Biochemist: Our target is the TfoX C-terminal domain-containing protein from Deinococcus, possibly one domain of a longer chain. Here is the target sequence: MSVPDSASVALLLNLGDKSARMLSSVGIHTVGELRAVGPVEAYQRLQVMGERPSLTLLWAMVAGLRGEHWNTLGHKEKLSLQRQLTTE
And here is the starting binder, a 94-residue minibinder: SRERSQREEDMKQFVAVRRRIAQFERKLRAFKARIADPSLSEEERRRERRRFRRYARFKMLLIRVGLGLVPDSPEGQRLAAEYERIAAEYRAVR

In silico complex, binder last:
């Protein structure tokens, strides 16, 4: 059962009220907005605004947009995502 | 009303974004001054250039947050111009 793009990010699998409040602080309120910005840039936006998001939040956003639990992400994909965080 | 409330929250966050940008601008000015300091070794100067480039990227990212909060506005137009200026500085500091 997929969550519509108009829904709050709080309703996305793997995310909840705490994650939604953080994302709201950088202008990301809906699933569609998160999809458009992308999980890597969303994470980076939180960092530059002074939040300290966990890497689990990054996994959660990536997997959640696919409708999958965050713990299904493989090791190689996690490394690729971490490299994206440090790439200019 | 919900749409208006969201706009009000976005403006509050925009103020926070501008405050954060100002903090990074102060750091960028300090890094530029250190890069220009003739007493630095080449290794120290290279380190300050890397810090400048890193914080310039942070400022560009903050500007993107702000552009998302105030689209199609005079504030957004000013941010877009600021983005072009910092992007040019980023390219110039090697």
Where do they meet?

Structural biologist: Two binder helices do most of the work. On helix 1, Gln6 and Asp10 hydrogen-bond to the target's His29, Gln13 rests on Ser25, Val17 on Met49, and Arg20 hydrogen-bonds to the backbone of Val48. On helix 2, Phe58, Leu61 and Leu62 cover Val48, with Leu61 also reaching Glu41 and Gln44, and Leu62 reaching Met49. Val65 sits on Val26 and Arg45. Arg57 pairs with Glu88 and Arg64 with Glu41, though Arg64 also lies near the like-charged Arg45. The target thus offers a greasy patch ringed by polar and charged groups. Structures and binding effects here are all calculated; none has been measured.

Biochemist: The first candidate is p.Leu61Tyr + p.Leu69Gln, both on helix 2. Leu61 is central, while Leu69 only grazes the target's Gly27. What happens?

Structural biologist: It is predicted to be strongly deleterious, so the starting design remains the current lead. The model finds no placement it can trust, leaving no new contacts to interpret. Tyrosine is bulkier than leucine and may not fit over Gln44 and Val48, but the pair can't be separated.

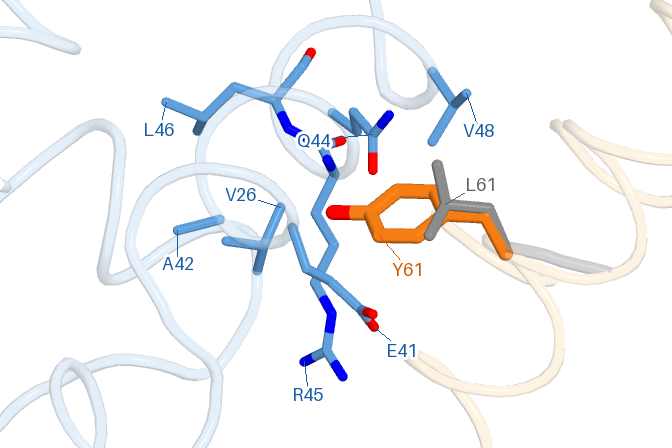
Close-up of p.Leu61Tyr, laid onto the earlier design's pose, with the old side chain gray, the new one orange, and the target's Val26, Glu41, Ala42, Gln44, Arg45, Leu46 and Val48 blue. Throughout, dashed lines are the polar contacts of just the one model drawn; a bond that most other predictions lack is treated as absent in the text.

Biochemist: Next, p.Leu61Arg alone. Could a long, charged side chain use the target's Glu41?

Structural biologist: It does use it, yet the change is computed to be unfavorable, and the current lead stands. Arg61 forms a salt bridge with Glu41, hydrogen-bonds to Gln44 and still covers Val48. It also lies against Arg45, another positive charge. A likely reason for the loss is that charge replaces a greasy side chain at the center of the interface.

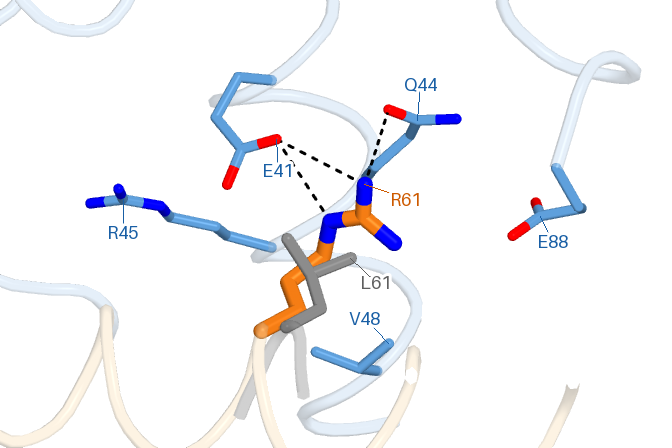
Close-up of p.Leu61Arg with the target's Glu41, Gln44, Arg45, Val48 and Glu88.

Biochemist: One position along helix 2, p.Leu62Tyr puts an aromatic ring where leucine covers the target's Val48 and Met49. How does that fare?

Structural biologist: It is predicted to bind worse, so it isn't kept. Tyr62 still covers both residues and adds a hydrogen bond to the backbone of Val48. Meanwhile Arg20 loses its own bond to that backbone, and Leu61 loses touch with Glu41. The larger side chain probably disturbs its neighbors, costing more than the new bond brings.

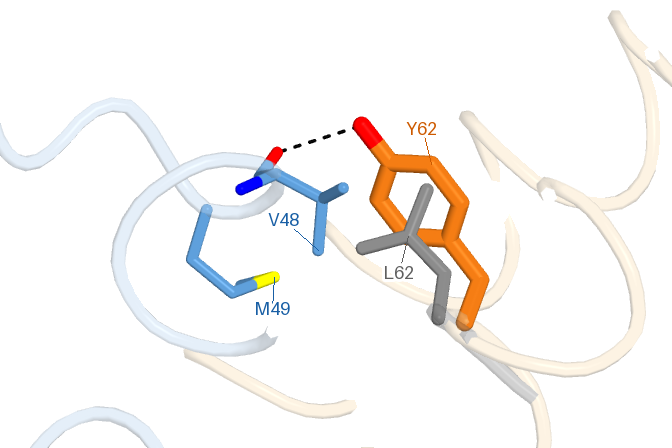
Close-up of p.Leu62Tyr with the target's Val48 and Met49.

Biochemist: Then p.Gln13His + p.Leu61Tyr. Gln13 is on helix 1 against the target's Ser25; Leu61 is in the greasy center. What does the pair do?

Structural biologist: The candidate is computed to be highly unfavorable, and the lead is unchanged. Again no dependable pose emerges. Tyrosine at 61 has now appeared in two failed pairs, which fits the idea that it is too bulky there, but neither pair tests it alone.

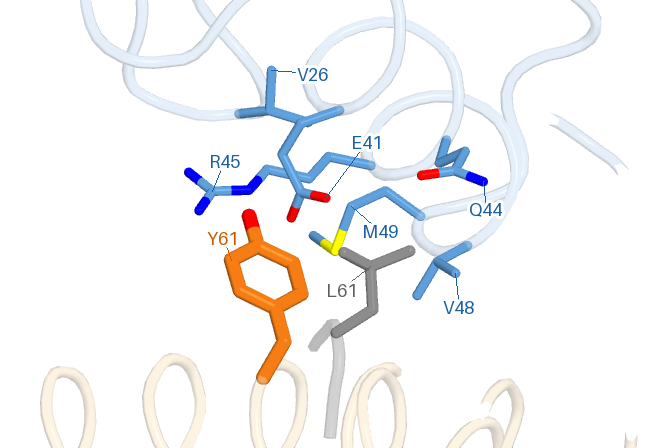
Close-up of p.Leu61Tyr with the target's Val26, Glu41, Gln44, Arg45, Val48 and Met49.

Biochemist: What about p.Arg20Tyr + p.Arg64Phe? One arginine bonds to the target's Val48 backbone from helix 1; the other pairs with Glu41 from helix 2.

Structural biologist: This is predicted to be much worse, so both arginines stay. The model can't place the new complex reliably. Phenylalanine has no charge to offer Glu41, which may contribute, but the shares of the two changes are unknown.

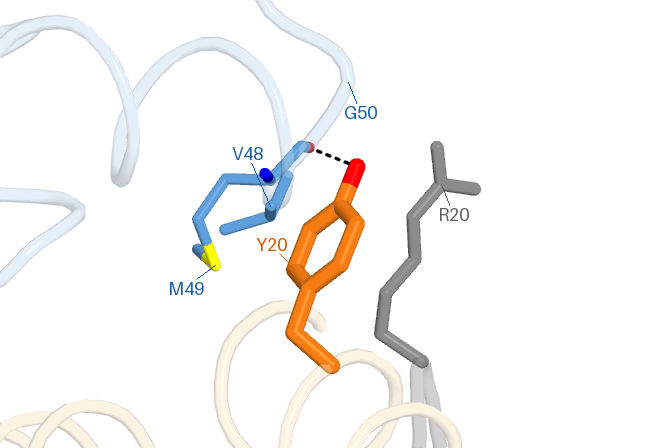
Close-up of p.Arg20Tyr with the target's Val48, Met49 and Gly50.

Biochemist: p.Arg20Gln tests that helix 1 position by itself. Glutamine is shorter and uncharged but can still hydrogen-bond. Is that enough?

Structural biologist: Apparently not: the change alone is computed to be severely deleterious, and the current lead holds. Confidence in the pose is lost. Glutamine's shorter reach may prevent it from replacing arginine's bond to the Val48 backbone.

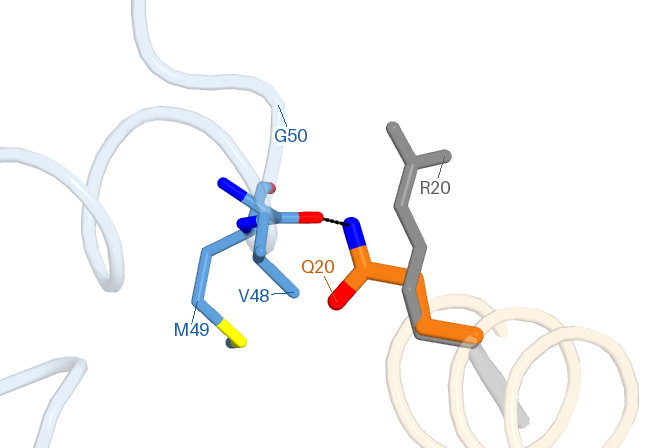
Close-up of p.Arg20Gln with the target's Val48, Met49 and Gly50.

Biochemist: Higher on helix 1, p.Gln6Glu + p.Gln13Met changes the residue bonded to the target's His29 and the one resting on Ser25. What follows?

Structural biologist: The pair is predicted to bind worse and is set aside. Glu6 has no lasting contact with the target, so the bond to His29 goes. Met13 still touches Ser25, but it can't offer that polar surface a hydrogen bond. Arg57's salt bridge with Glu88 is lost too. How much each change costs is unresolved.

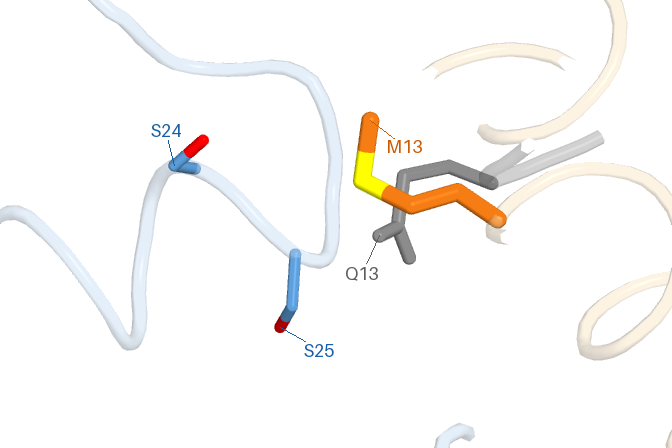
Close-up of p.Gln13Met with the target's Ser24 and Ser25.

Biochemist: p.Asp72Gly moves to a binder loop, away from the target. Does it matter?

Structural biologist: Yes, it is computed to be favorable, and it becomes the current lead. Neither aspartate nor glycine has a steady contact with the target, so the contacts don't explain the gain. Glycine does make a chain more flexible, but whether that matters here is open.

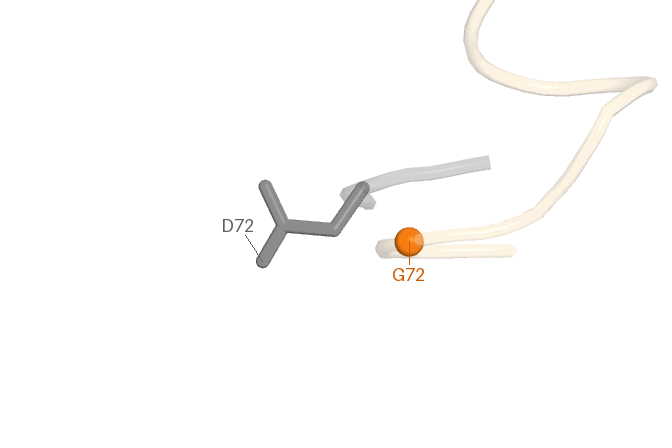
Close-up of p.Asp72Gly, with no target residue near enough to be drawn.

Biochemist: On that background comes p.Gln13His + p.Tyr90Arg. Position 13 faces the target's Ser25, and Tyr90, on helix 3, has no steady contact. What is the result?

Structural biologist: The pair is predicted to be beneficial, and both changes are carried forward. His13 stays on Ser25 and gains a hydrogen bond to the backbone of Ser24. Arg90 only brushes Glu88, although their opposite charges are compatible. The new bond is a plausible source of improvement, but the pair can't tell us which change matters more.

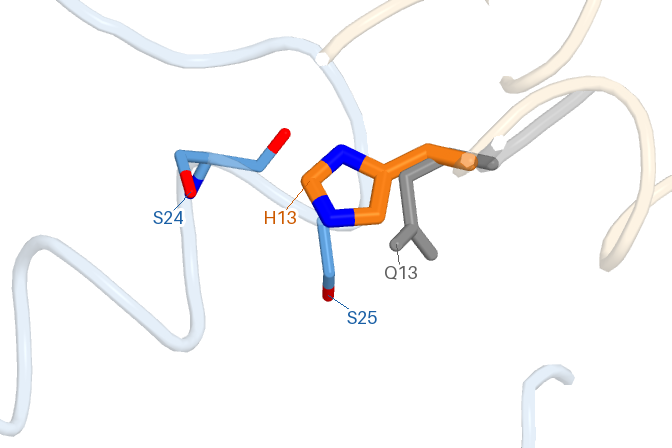
Close-up of p.Gln13His with the target's Ser24 and Ser25.

Biochemist: Now p.His13Lys + p.Gly68Asp. Lysine goes onto the serine surface, and an acid enters helix 2 at a position without steady contact. Where does that lead?

Structural biologist: To a candidate predicted to bind worse, despite more contacts. Histidine and glycine stay. Lys13 bonds to both the backbone and side chain of Ser24, while Asp68 forms a salt bridge with Arg45. The contacts don't explain the loss; added polar bonds evidently don't guarantee a better prediction.

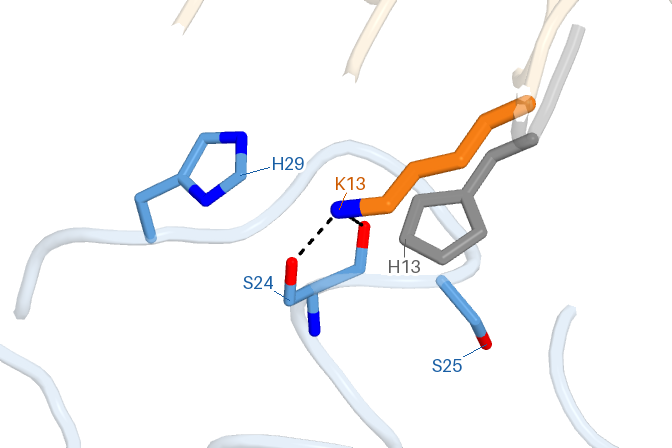
Close-up of p.His13Lys with the target's Ser24, Ser25 and His29.

Biochemist: p.Arg64His, on helix 2, keeps a polar side chain near the target's Glu41 and Arg45. Does it do the same job?

Structural biologist: Not as well: it is computed to be unfavorable, and Arg64 remains. His64 hydrogen-bonds to Glu41 and rests on Arg45, while Val65 gains contact with Met49. The probable cost is arginine's full positive charge, and with it the salt bridge to Glu41.

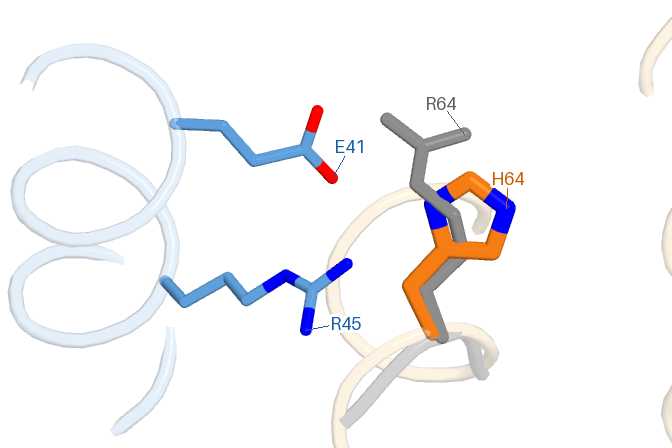
Close-up of p.Arg64His with the target's Glu41 and Arg45.

Biochemist: p.Phe24Tyr + p.Arg64Ile adds a hydroxyl on helix 1, where Phe24 grazes the target's Val48, and makes position 64 greasy. The outcome?

Structural biologist: Strongly deleterious by prediction, so the current lead is untouched. No convincing pose is found. Isoleucine can't pair with Glu41, which may be part of the problem, but the effect of tyrosine at 24 isn't isolated.

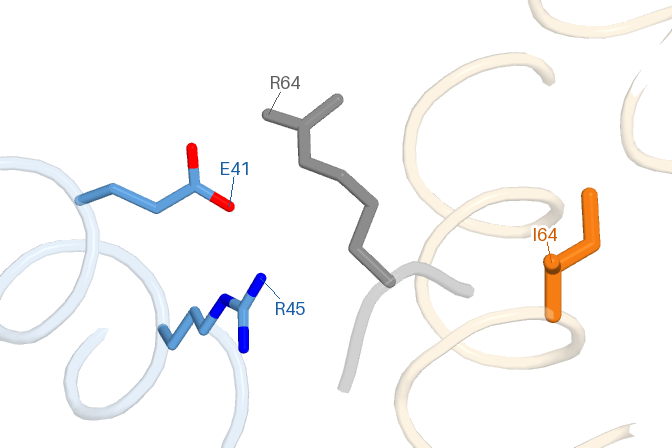
Close-up of p.Arg64Ile, laid onto the earlier design's pose, with the target's Glu41 and Arg45.

Biochemist: p.Arg57Lys swaps one positive charge for another on helix 2. In the current lead, Arg57 lightly touches the target's Gln44 and Thr87. Does the swap register?

Structural biologist: It is predicted to be neutral, and the lead keeps arginine. Lys57 hydrogen-bonds to the backbone of Thr87. Since both side chains are long and positive, the position may tolerate either.

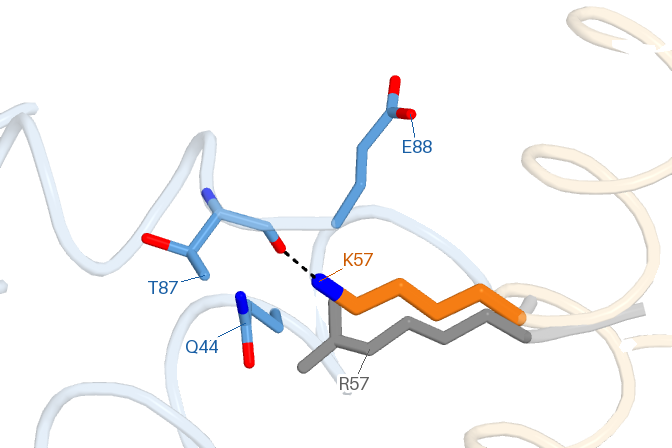
Close-up of p.Arg57Lys with the target's Gln44, Thr87 and Glu88.

Biochemist: p.Ser5Ala + p.Asp10Asn affects the start of helix 1. Ser5 has no steady contact; Asp10 bonds to the target's His29. What changes?

Structural biologist: Very little in predicted binding, so neither change is adopted. Asn10 merely grazes His29, but Gln6 picks up a hydrogen bond to it. That exchange may offset the loss.

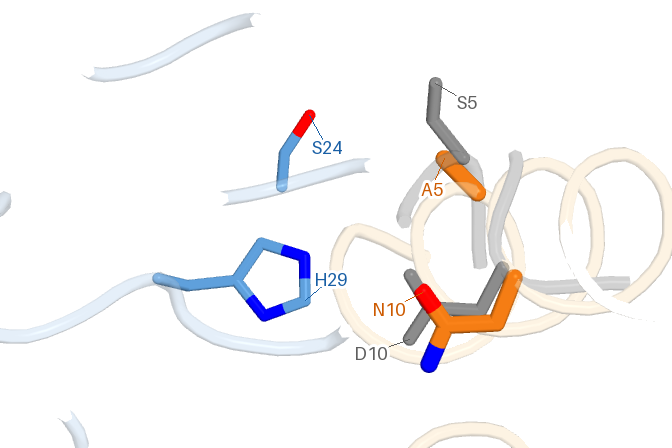
Close-up of p.Asp10Asn and p.Ser5Ala with the target's Ser24 and His29.

Biochemist: Back at the greasy center, p.Leu62Trp offers a still larger aromatic side chain. How does it do?

Structural biologist: It is predicted to bind far worse, and Leu62 stays. Trp62 keeps Val48 and Met49, while Val65 gains Met49 and Leu69 gains Val26. Against that, Arg20 loses its backbone bond, Phe58 lets go of Val48, and Leu61 loses Glu41. As with tyrosine, excess bulk is the likely trouble.

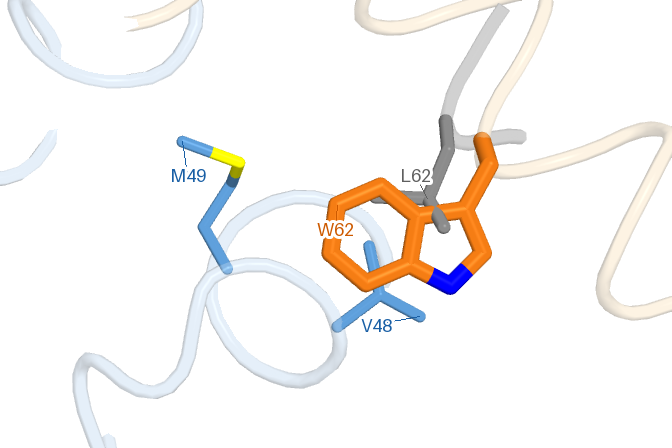
Close-up of p.Leu62Trp with the target's Val48 and Met49.

Biochemist: p.Phe24His + p.Arg64Gln makes position 24 more polar and removes the charge at 64. What then?

Structural biologist: The candidate is computed to be far less favorable and is dropped. The binder shifts, and neither new side chain holds a steady contact. The salt bridge to Glu41 disappears, as do Arg20's bond to the Val48 backbone and Leu61's contact with Glu41. Losing the charge at 64 may contribute, but the two changes are entangled.

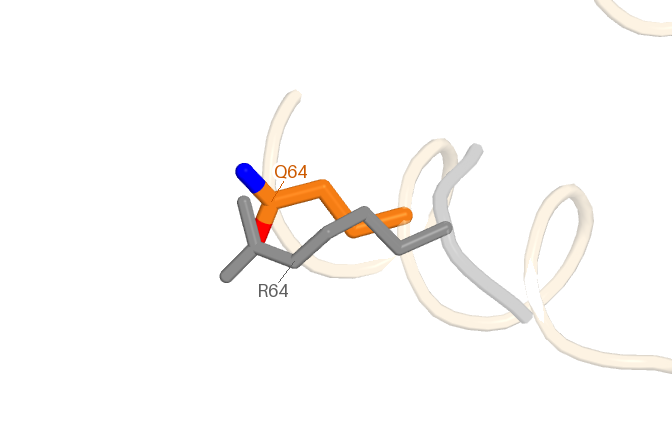
Close-up of p.Arg64Gln, with the old binder laid onto the new pose and no target residue near enough to be drawn.

Biochemist: p.Arg64Asp + p.Val65Trp reverses one charge and enlarges the neighbor that covers the target's Val26 and Arg45. Does the extra surface help?

Structural biologist: Not overall; the pair is predicted to be deleterious, and the lead persists. Trp65 adds Met49 to its contacts, but Asp64 has none, and its negative charge is unsuited to Glu41. The binder shifts: Glu9 gains a bond to His29 as Asp10 loses one, and His13 trades Ser25 for Val26 and Gly27. Blame can't be divided between the changes.

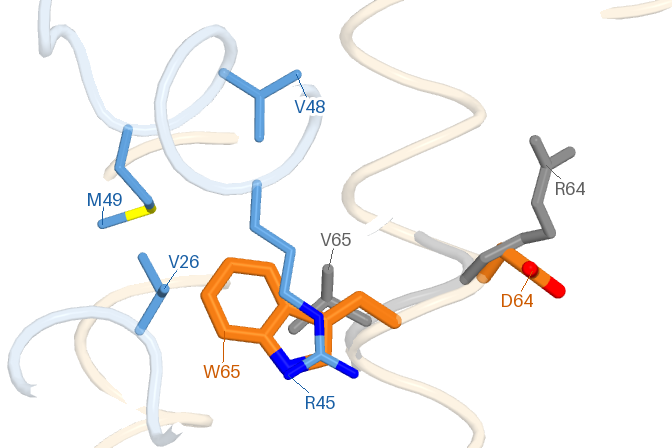
Close-up of p.Val65Trp and p.Arg64Asp, with the old binder laid onto the new pose and the target's Val26, Arg45, Val48 and Met49.

Biochemist: p.Leu61Ile + p.Gly68Ala makes a subtle change in shape at 61 and adds a methyl group at 68, both on helix 2. What is the verdict?

Structural biologist: It is computed to be favorable, and both changes join the current lead. Ile61 stays on Gln44 and Val48, exchanging Glu41 for Arg45. Ala68 brushes Val26, Gly27 and Arg45. Keeping position 61 greasy without much added bulk seems to suit the site, though Ala68 may share the credit.

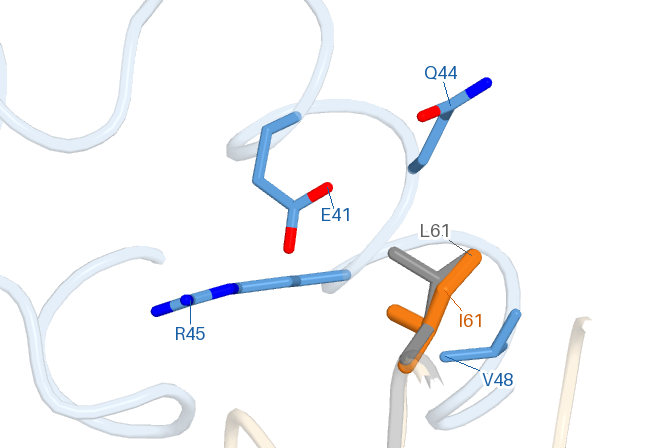
Close-up of p.Leu61Ile with the target's Glu41, Gln44, Arg45 and Val48.

Biochemist: So which design finishes best?

Structural biologist: The one carrying p.Gln13His, p.Leu61Ile, p.Gly68Ala, p.Asp72Gly and p.Tyr90Arg. It is predicted to bind far better than the start, with a confidently modelled interface that includes a salt bridge from Arg90 to the target's Glu88. Its sequence is: SRERSQREEDMKHFVAVRRRIAQFERKLRAFKARIADPSLSEEERRRERRRFRRYARFKMILIRVGLALVPGSPEGQRLAAEYERIAAERRAVR

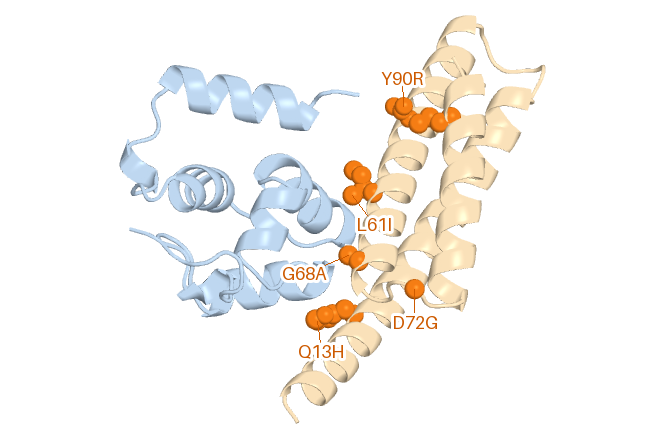
The whole final complex, with the target pale blue, the binder pale orange, and the side chains that differ from the start shown as orange spheres.

Biochemist: What does this target want from a binder?

Structural biologist: The predictions favor a compact greasy core on helix 2, facing Val48 and Met49. Position 62 favors leucine over tyrosine or tryptophan. Position 61 favors leucine or isoleucine; arginine is worse there, and tyrosine fails in both pairs that include it.

Around that core, arginine at 20 looks important for reaching the Val48 backbone, since glutamine alone is very costly. Arginine at 64 suits Glu41: histidine alone is worse, and every pair replacing this arginine also loses. At 57, arginine and lysine look interchangeable.

On helix 1, a polar side chain near His29 is reasonable, but Asp10 isn't essential by these predictions. Histidine at 13 suits the serines in the winning pair, whereas methionine and lysine occur only in losing pairs. The advice is to avoid oversized side chains at 62, charge at 61, and loss of the arginines at 20 and 64. Don't simply count contacts, either: some candidates gain bonds and still fare worse, while p.Asp72Gly helps without touching the target.